The target is a NIPSNAP domain-containing protein from Microbacteriaceae.

Target sequence: MNGAVVEIRRYIAHPGKRAELAKYMDRVVIPFVQARGVEVTASLLDQTDENAYIWIRSFQDESDRERKYEAIYQNPEWVETIAPVVSGLMDFDRAVITIASPTIE

Starting antibody Fv, numbered sequentially along each chain: VH: QVQLQQPGADLVRPGVSVKLSCKASGYTSTKQATNWVKQRPGQGLEWIGMIYAARGIIRLSQKFKDKATLTVDKSSSTAYMQLSSPTSEDSAVYYCARGEKDSYLMVYWGQGTLVTVSA VL: DIVLTQSPASLTVSLGQRATISCRASKSLYLEFYNALEWYQQKPGQPPKLLIYRASKLASGIPARFSGSGSRTDFTLTINPVEADDVATYYCQQYFFTPHTFGGGTKLEIK

The two are predicted to dock like this:
């Protein structure tokens, strides 16, 4: 699996919205991306920042990530339903997405 | 190649609902999202809403929620927009637009229907 | 509703020159790794035509002399060089927030 890609995604929920964000992520967003072949390895609450939610997904390589991005982010359900709901729960402008290579084989 | 066919014109009496059609050639699927866009003469573009029937998704601009109803007839590959209780403010060109399967992009456009609501 | 303010409303350029059209959003359109902003071209009597999506990606079949840039609230469409076929009205559109909204348009003319 040379070229494997891991995404660490850190969202900052709107005040008081983190629990609702995590629930929507677990029930809607994660199943949606899993149906499109994305491996989701973690869904996490930050213990230091009460507004921060973290989730981790992985791809076989950068080409796989790009293909799956197209399937997810061009989808009308993402555009018309999922993204608007998520934007009501967290601030996309403050999201941090870290792209990393795994060190453990 | 996808082509979207719309009637060129429709003369409408005030208060009498009208149903505008958008027929696709080359596809018979609920997996294309169809958007509707209004343009008054000499004016800019206004998004009315969209329908993505594969997932039961319909979205309307708040301005149009009591004015427009969006449906799709799967058997005829035709999307419809019904305008209820039309007034002179509804006189405009109405475009339908859609993308490829499971895509929001408006890459295919009909030529538009000029709706004229008699005063 | 998200307001998109285009400037200028009208632009006259010479053939072969650069045209620059601005679109400012009342709210950030940044969505994880991209911006939910599109550019459309519309010629008189014709439907709109998609030029640019995700603020900077060229739609299929569109000449490379069209490009888009910007992020969050400030976006630019650049046409370089301008050709006679580019006489049209140009619209930005956001699709991050419901309702989707268009800018007021920028009319491009050739000297």
């Amino acid at each position: 699996m040379n070229g494997a890609v891991v995404e660490i995604r850190r969202y900052i929920a709107h005040p008081g919205k983190r629990a609702e964000l995590a629930k929507y992520m677990d029930r809607v967003v994660i199943p949606f991306v899993q149906a499109r072949g994305v491996e989701v390895t973690a869904s996490l609450l930050d213990q230091t920042d009460e507004n921060a939610y973290i989730w981790i997904r992985s791809f076989q390589d950068e080409s796989d990530r790009e293909r799956k991005y197209e399937a997810i982010y061009q989808n009308p359900e993402w555009v018309e339903t999922i993204a608007p709901v998520v934007s009501g729960l967290m601030d996309f402008d403050r999201a941090v997405i870290t792209i990393a290579s795994p060190t453990i084989e | 190649q996808v082509q979207l066919q719309q009637p060129g014109a429709d003369l409408v009496r005030p208060g009498v609902s009208v149903k505008l059609s958008c027929k696709a050639s080359g596809y018979t699927s609920t997996k294309q999202a169809t958007n509707w866009v209004k343009q008054r003469p000499g004016q800019g573009l206004e998004w009315i809403g969209m329908i993505y029937a594969a997932r039961g998704i319909i979205r309307l601009s708040q301005k149009f929620k009591d004015k427009a109803t969006l449906t799709v007839d799967k058997s005829s590959s035709t999307a419809y927009m019904q305008l209820s209780s039309p007034t002179s403010e509804d006189s405009a060109v109405y475009y339908c637009a859609r993308g490829e399967k499971d895509s929001y992009l408006m890459v295919y456009w009909g030529q538009g229907t000029l709706v004229t609501v008699s005063a | 509703d998200i307001v998109l303010t285009q400037s200028p409303a009208s632009l006259t350029v010479s053939l072969g020159q650069r045209a620059t059209i601005s679109c400012r959003a009342s709210k950030s359109l940044y969505l994880e790794f991209y911006n939910a902003l599109e550019w459309y071209q519309q010629k008189p009597g014709q439907p709109p035509k998609l030029l640019i999506y995700r603020a900077s990606k060229l739609a299929s079949g569109i000449p490379a002399r069209f490009s888009g840039s910007g992020s969050r609230t400030d976006f630019t469409l650049t046409i370089n060089p301008v050709e006679a076929d580019d006489v049209a009205t140009y619209y930005c559109q956001q699709y991050f927030f419901t309702p989707h909204t268009f800018g007021g348009g920028t009319k491009l003319e050739i000297k």

All structures and outcomes here are computational predictions, and none has been tested by experiment.

## Mutant 1: heavy-chain K31S

Heavy-chain Lys31, in CDR-H1, has no stable contact with the target. Changing it to serine is predicted to be neutral, so the starting design remains the incumbent, the best design so far. Serine makes no contact either, which probably explains the indifference.

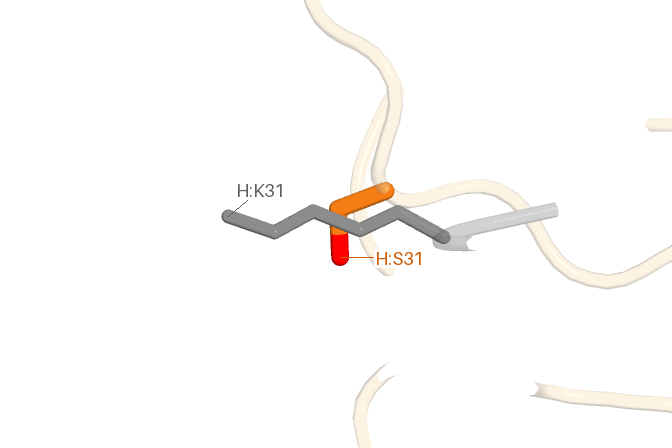
Heavy-chain K31S, with the old side chain gray and the new one orange; target residues, blue in close-ups, are too distant to appear here. The close-ups each come from a single predicted structure, whose polar contacts are dashed; the discussion ignores those that don't recur across predictions.

## Mutant 2: heavy-chain R59Y

In CDR-H2, heavy-chain Arg59 lies against target Glu80 and hydrogen-bonds to its backbone and to target Thr81. With tyrosine here, predicted affinity decreases sharply. The mutant cannot be placed reliably on the target, so its contacts are unknown. A rigid, uncharged ring is probably a poor substitute for a flexible cation that can donate several hydrogen bonds.

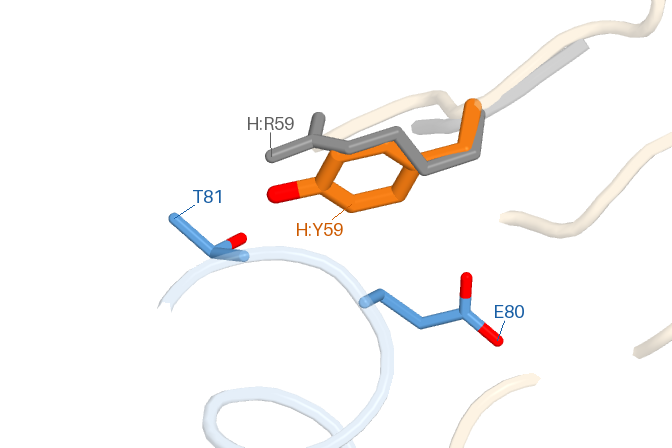
Heavy-chain R59Y, overlaid on the incumbent's pose, with target Glu80 and Thr81.

## Mutant 3: heavy-chain Y52I

Heavy-chain Tyr52, also in CDR-H2, rests on target Pro76. Isoleucine is predicted to be deleterious. It still touches the proline, but heavy-chain Ile57 loses contact with target Glu77. Aromatic faces pair well with proline rings, and a branched side chain may reproduce that fit poorly.

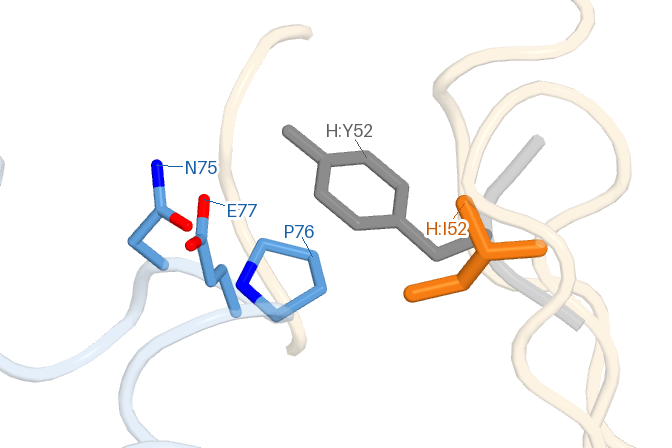
Heavy-chain Y52I beside target Asn75, Pro76 and Glu77.

## Mutant 4: heavy-chain Y104V

Heavy-chain Tyr104, in CDR-H3, touches target Val79 and shares a backbone-to-backbone hydrogen bond with target Gln74. Predicted affinity increases with valine, and this mutant becomes the incumbent.

Valine keeps the backbone bond and nestles against target Gln74, Pro76 and Val79. Elsewhere, light-chain Arg54 and Lys57 gain salt bridges to target Glu66. The compact side chain may let the antibody settle more snugly against this helical surface.

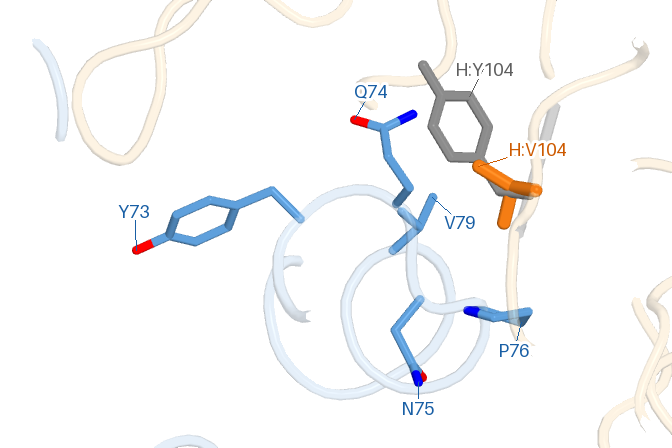
Heavy-chain Y104V among target Tyr73, Gln74, Asn75, Pro76 and Val79.

## Mutant 5: heavy-chain S103K, light-chain R54L

Heavy-chain Ser103, in CDR-H3, only grazes target Gln74 and Pro76. Light-chain Arg54, in CDR-L2, forms salt bridges with target Glu66 and Glu70 and leans on Gln74. The pair of mutations is predicted to be deleterious.

The new lysine pairs with target Glu70, while the leucine hardly reaches it. Losing arginine at this acidic patch probably outweighs the new salt bridge, although the two effects are not separated.

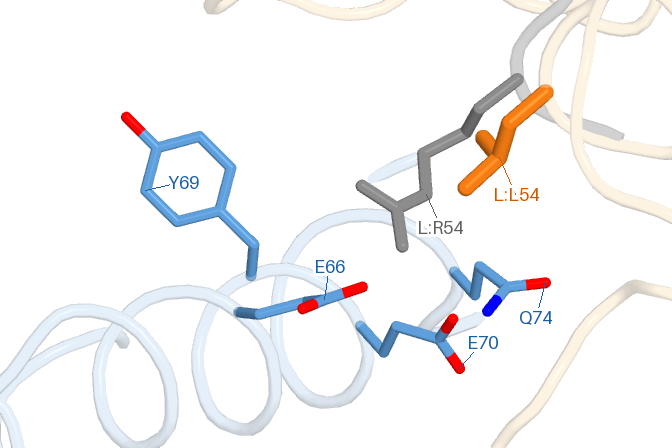
Light-chain R54L facing target Glu66, Tyr69, Glu70 and Gln74.

## Mutant 6: heavy-chain R55L, light-chain S28F/R54K

Heavy-chain Arg55, in CDR-H2, forms a salt bridge with target Glu77. Light-chain Ser28, in CDR-L1, hydrogen-bonds to target Asp93, and light-chain Arg54 pairs with target Glu66 and Glu70. When all three are replaced, predicted affinity decreases.

Lysine preserves the salt bridges at its position, but leucine and phenylalanine offer only nonpolar contact to target Glu77 and Asp93. Those lost polar interactions are a plausible cause, though no single mutation can be blamed.

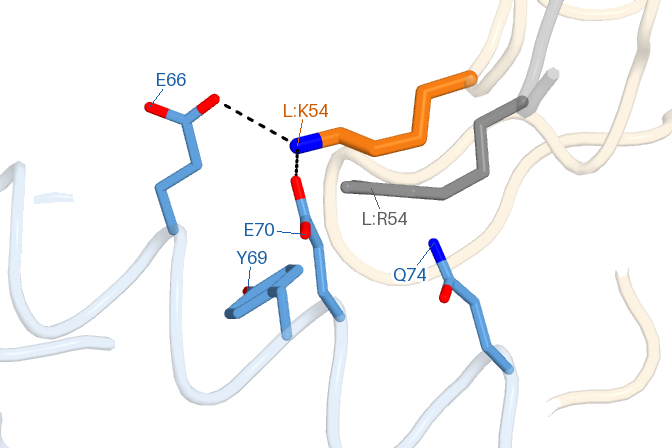
Light-chain R54K with target Glu66, Tyr69, Glu70 and Gln74.

## Mutant 7: heavy-chain R55P, light-chain F33E

Heavy-chain Arg55 pairs with target Glu77, while light-chain Phe33, in CDR-L1, lies across target Tyr69, Ile97 and Ile99. The combination is predicted to be neutral and is not kept.

Proline has no lasting contact with the target. Glutamate still touches target Ile97 and adds a salt bridge to Arg65. One charge pair may compensate for the other, or neither mutation may matter much.

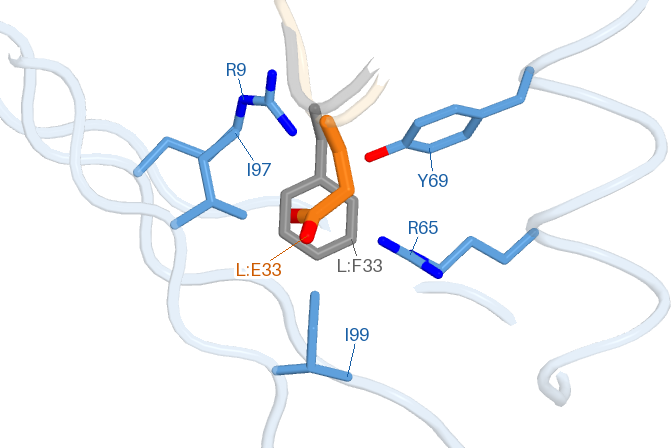
Light-chain F33E near target Arg9, Arg65, Tyr69, Ile97 and Ile99.

## Mutant 8: heavy-chain Y52S/I57L

Within CDR-H2, heavy-chain Tyr52 covers target Pro76, and heavy-chain Ile57 sits against target Glu77 and Glu80. Predicted affinity decreases greatly in the double mutant.

Serine falls short of the target, and leucine contacts Pro76 in place of the glutamates. Heavy-chain Arg55 also ends up near the like charge of target Arg36. Removing the ring probably disturbs how the loop sits, with the leucine possibly contributing.

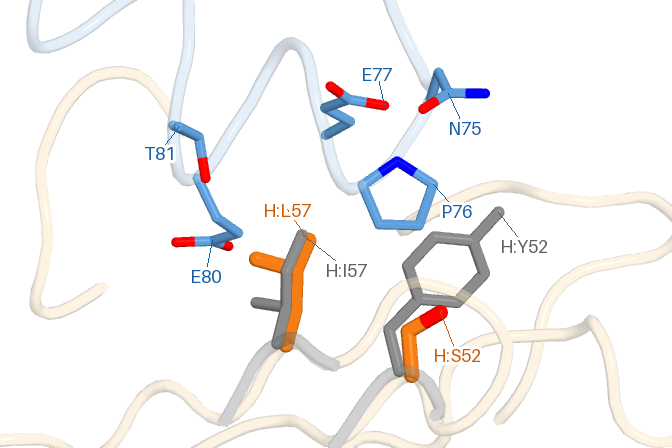
Heavy-chain Y52S/I57L with target Asn75, Pro76, Glu77, Glu80 and Thr81.

## Mutant 9: heavy-chain V104Y, light-chain L31N/E32I

Heavy-chain Val104, which contacts target Gln74, Pro76 and Val79, reverts to tyrosine. In CDR-L1, light-chain Leu31 touches target Phe92. Its neighbor Glu32 forms a salt bridge with target Arg9, hydrogen-bonds to Tyr11 and Tyr73, and lies against Tyr73, Trp78 and Phe92. Predicted affinity is essentially unchanged, and the incumbent stands.

Tyrosine keeps the backbone bond to target Gln74, and asparagine makes only glancing contact. Isoleucine meets target Tyr11, Met90, Ala95 and Ile97, with a backbone hydrogen bond to Arg9. This hydrophobic packing may offset the lost polar network, but the contacts do not clearly explain why the reversion carries no net cost.

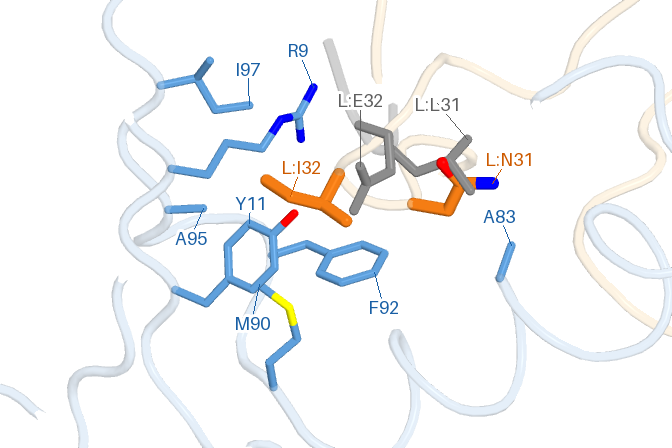
Light-chain L31N/E32I among target Arg9, Tyr11, Met90, Phe92, Ala95 and Ile97.

## Mutant 10: heavy-chain R55K, light-chain E32D

Both mutations conserve charge. Heavy-chain Arg55 pairs with target Glu77, and light-chain Glu32 bonds to target Arg9, Tyr11 and Tyr73. Together they are predicted to be beneficial, and both are carried forward.

Aspartate reproduces the glutamate's contacts, while lysine keeps the salt bridge and now also packs against target Glu77. The shorter acid might hold its network with less loss of flexibility, but the gain could come from either mutation.

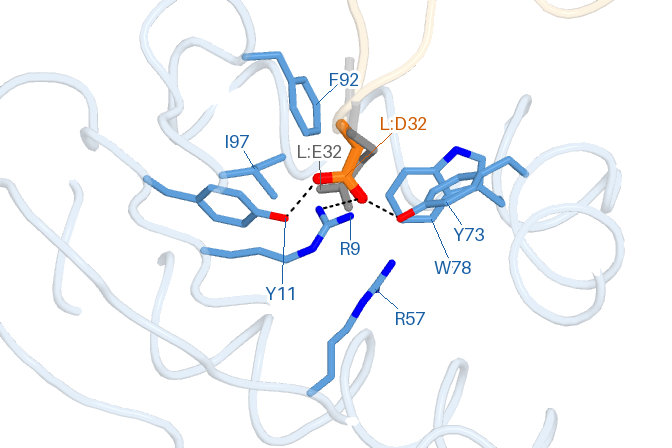
Light-chain E32D surrounded by target Arg9, Tyr11, Tyr73, Trp78 and Phe92.

## Mutant 11: heavy-chain V107A, light-chain F33D/F96Y

Light-chain Phe33 now rests on target Arg65, Tyr69, Ile97 and Ile99. Neither heavy-chain Val107, in CDR-H3, nor light-chain Phe96, in CDR-L3, consistently touches the target. Predicted affinity increases, making this triple mutant the incumbent.

Aspartate forms a salt bridge with target Arg65 and a hydrogen bond with Tyr69, despite lying near the like-charged target Glu7. The tyrosine brushes target Ser87 and Phe92, and the alanine makes no contact. The aspartate's polar interactions are the most visible explanation, though its contribution is not isolated.

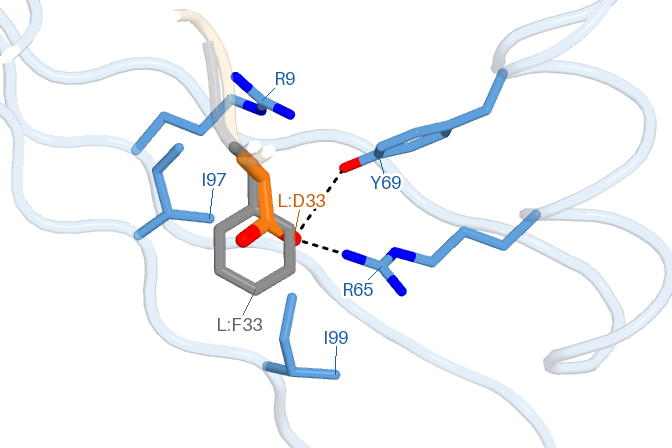
Light-chain F33D with target Arg9, Arg65, Tyr69, Ile97 and Ile99.

## Mutant 12: light-chain D32L

Light-chain Asp32 pairs with target Arg9, hydrogen-bonds to Tyr11 and Tyr73, and touches Trp78. Leucine is predicted to be deleterious.

It makes only nonpolar contact, with target Tyr11 and Phe92, and light-chain Asp33 switches from target Arg65 to Arg9. The lost polar network probably goes uncompensated here. Isoleucine is tolerated in mutant 9, but it packs differently and has different neighbors.

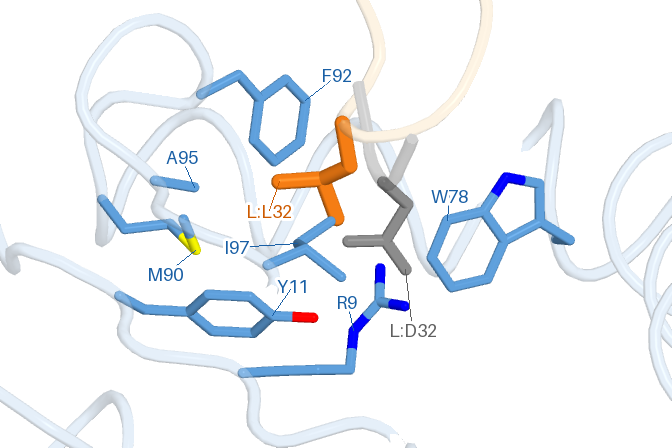
Light-chain D32L among target Arg9, Tyr11, Trp78, Met90 and Phe92.

## Mutant 13: light-chain R54S

Light-chain Arg54 spans target Glu66 and Glu70 with salt bridges. On shortening it to serine, predicted affinity decreases. Serine has no stable target contact. This single mutation supports the inference from mutant 5 that the acidic patch favors a long, positively charged side chain at this position.

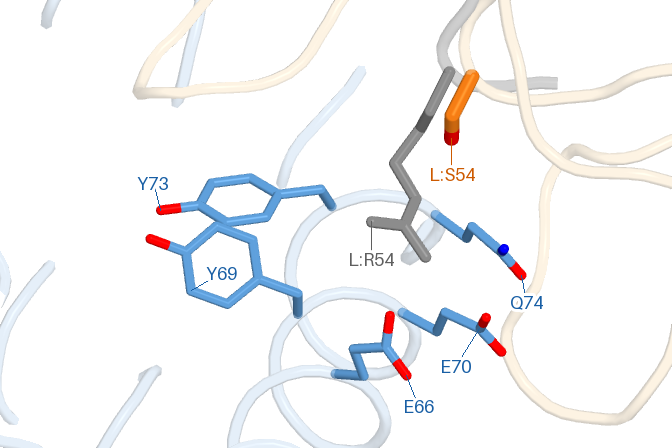
Light-chain R54S opposite target Glu66, Tyr69, Glu70, Tyr73 and Gln74.

## Mutant 14: heavy-chain T34M, light-chain L31I/T98S

Heavy-chain Thr34, in CDR-H1, does not engage the target. Light-chain Leu31 touches target Phe92, and light-chain Thr98, in CDR-L3, hydrogen-bonds to target Glu80. The set is predicted to be neutral and is not adopted.

Methionine stays out of contact, isoleucine reaches target Trp78 as well as Phe92, and serine loses the hydrogen bond. Small gains and losses may cancel.

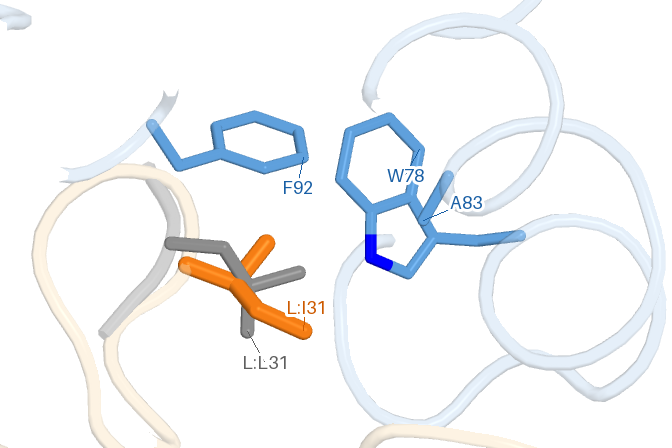
Light-chain L31I beside target Trp78, Ala83 and Phe92.

## Mutant 15: light-chain S28A

Light-chain Ser28 hydrogen-bonds to target Asp93. Removing its hydroxyl is predicted to be deleterious. Alanine scarcely contacts the aspartate, and other light-chain interactions lapse, including Tyr34 with target Trp78 and Arg54 with target Glu70. The hydrogen bond may therefore help position the light chain.

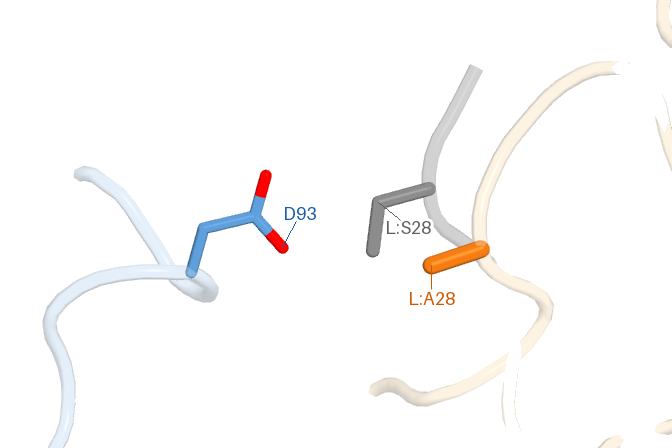
Light-chain S28A next to target Asp93.

## Mutant 16: heavy-chain Y52R/L105F, light-chain S28L

Heavy-chain Tyr52 sits on target Pro76, heavy-chain Leu105 in CDR-H3 touches target Gln74, and light-chain Ser28 bonds to target Asp93. Predicted affinity decreases with these mutations.

Arginine keeps the proline contact and pairs with target Glu80, and phenylalanine still touches Gln74, but leucine cannot make the serine's hydrogen bond. The antibody shifts, separating heavy-chain Lys55 and Ile57 from target Glu77. Given mutants 3 and 15, losing the tyrosine and the serine could both contribute.

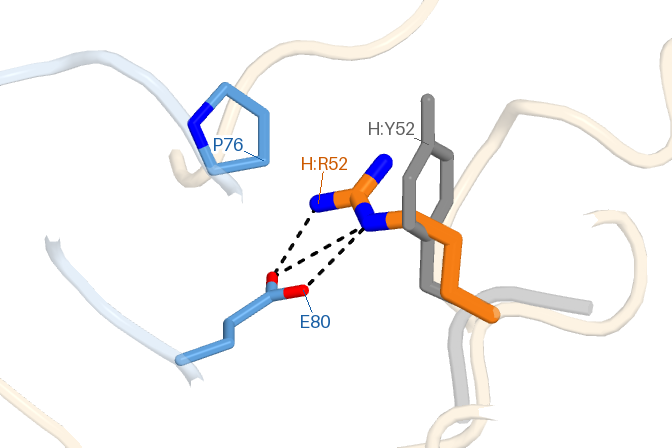
Heavy-chain Y52R with target Pro76 and Glu80, the incumbent overlaid on the mutant's pose.

## Mutant 17: light-chain S28N/Y95M

Light-chain Ser28 bonds to target Asp93, while light-chain Tyr95, in CDR-L3, hydrogen-bonds to target Gln74 and rests on Val79. Predicted affinity stays about level, and the incumbent is retained.

Asparagine preserves the bond to target Asp93, which may be why it is tolerated. Methionine only skims target Val79, suggesting that the tyrosine's contacts are dispensable or offset by other changes.

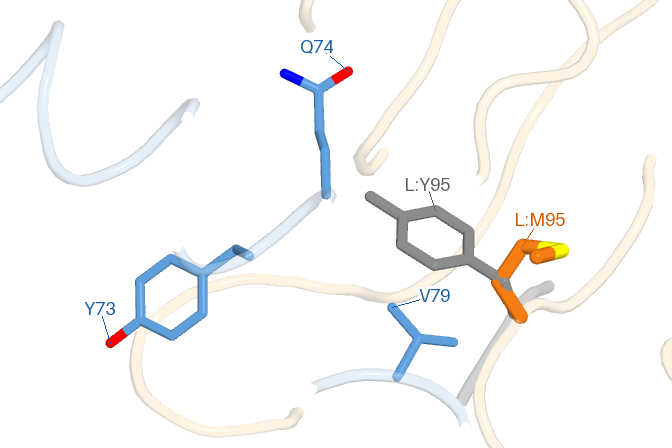
Light-chain Y95M near target Tyr73, Gln74 and Val79.

## The final design

The best design is mutant 11, which carries heavy-chain R55K/Y104V/V107A and light-chain E32D/F33D/F96Y. Its predicted affinity is far higher than that of the starting design, and its interface is modelled with confidence.

Final sequences: VH: QVQLQQPGADLVRPGVSVKLSCKASGYTSTKQATNWVKQRPGQGLEWIGMIYAAKGIIRLSQKFKDKATLTVDKSSSTAYMQLSSPTSEDSAVYYCARGEKDSVLMAYWGQGTLVTVSA VL: DIVLTQSPASLTVSLGQRATISCRASKSLYLDDYNALEWYQQKPGQPPKLLIYRASKLASGIPARFSGSGSRTDFTLTINPVEADDVATYYCQQYYFTPHTFGGGTKLEIK

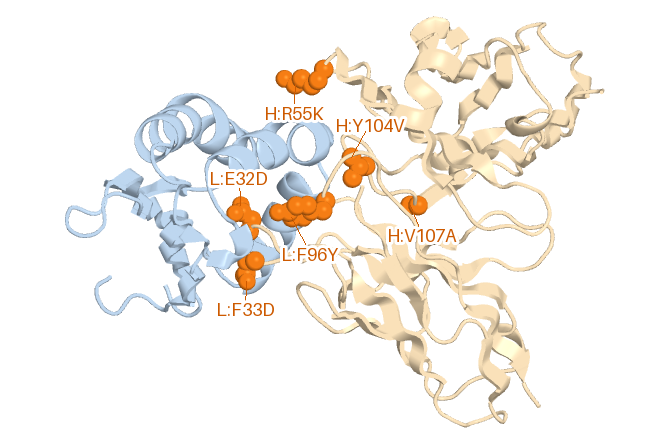
The final complex, with the target pale blue, the antibody pale orange and side chains that differ from the start as orange spheres.

## What this target wants from a binder

On the heavy chain, the predictions favor a close fit to the target surface from Gln74 to Thr81. That means an aromatic ring at heavy-chain position 52 over target Pro76, arginine at 59 bonding to target Glu80 and Thr81, and a compact valine at 104 with its backbone bonded to target Gln74.

On the light chain, they favor matched charges and hydrogen bonds. Position 54 suits a long cation facing target Glu66 and Glu70, and position 28 a small donor, serine or possibly asparagine, for target Asp93. Aspartates at light-chain positions 32 and 33 complement target Arg9, Arg65 and the nearby tyrosines, although each enters the design alongside other mutations.

The predictions argue most strongly against heavy-chain R59Y and Y52S/I57L. They also disfavor heavy-chain Y52I and removing the polar groups of light-chain Ser28, Asp32 or Arg54, with a hydrophobic residue at 32 breaking even in only one combination. A new salt bridge does not reliably make up for an established contact that is lost. Heavy-chain positions 31 and 34 and light-chain positions 31, 95 and 98 appear more permissive, though only the first is tested alone.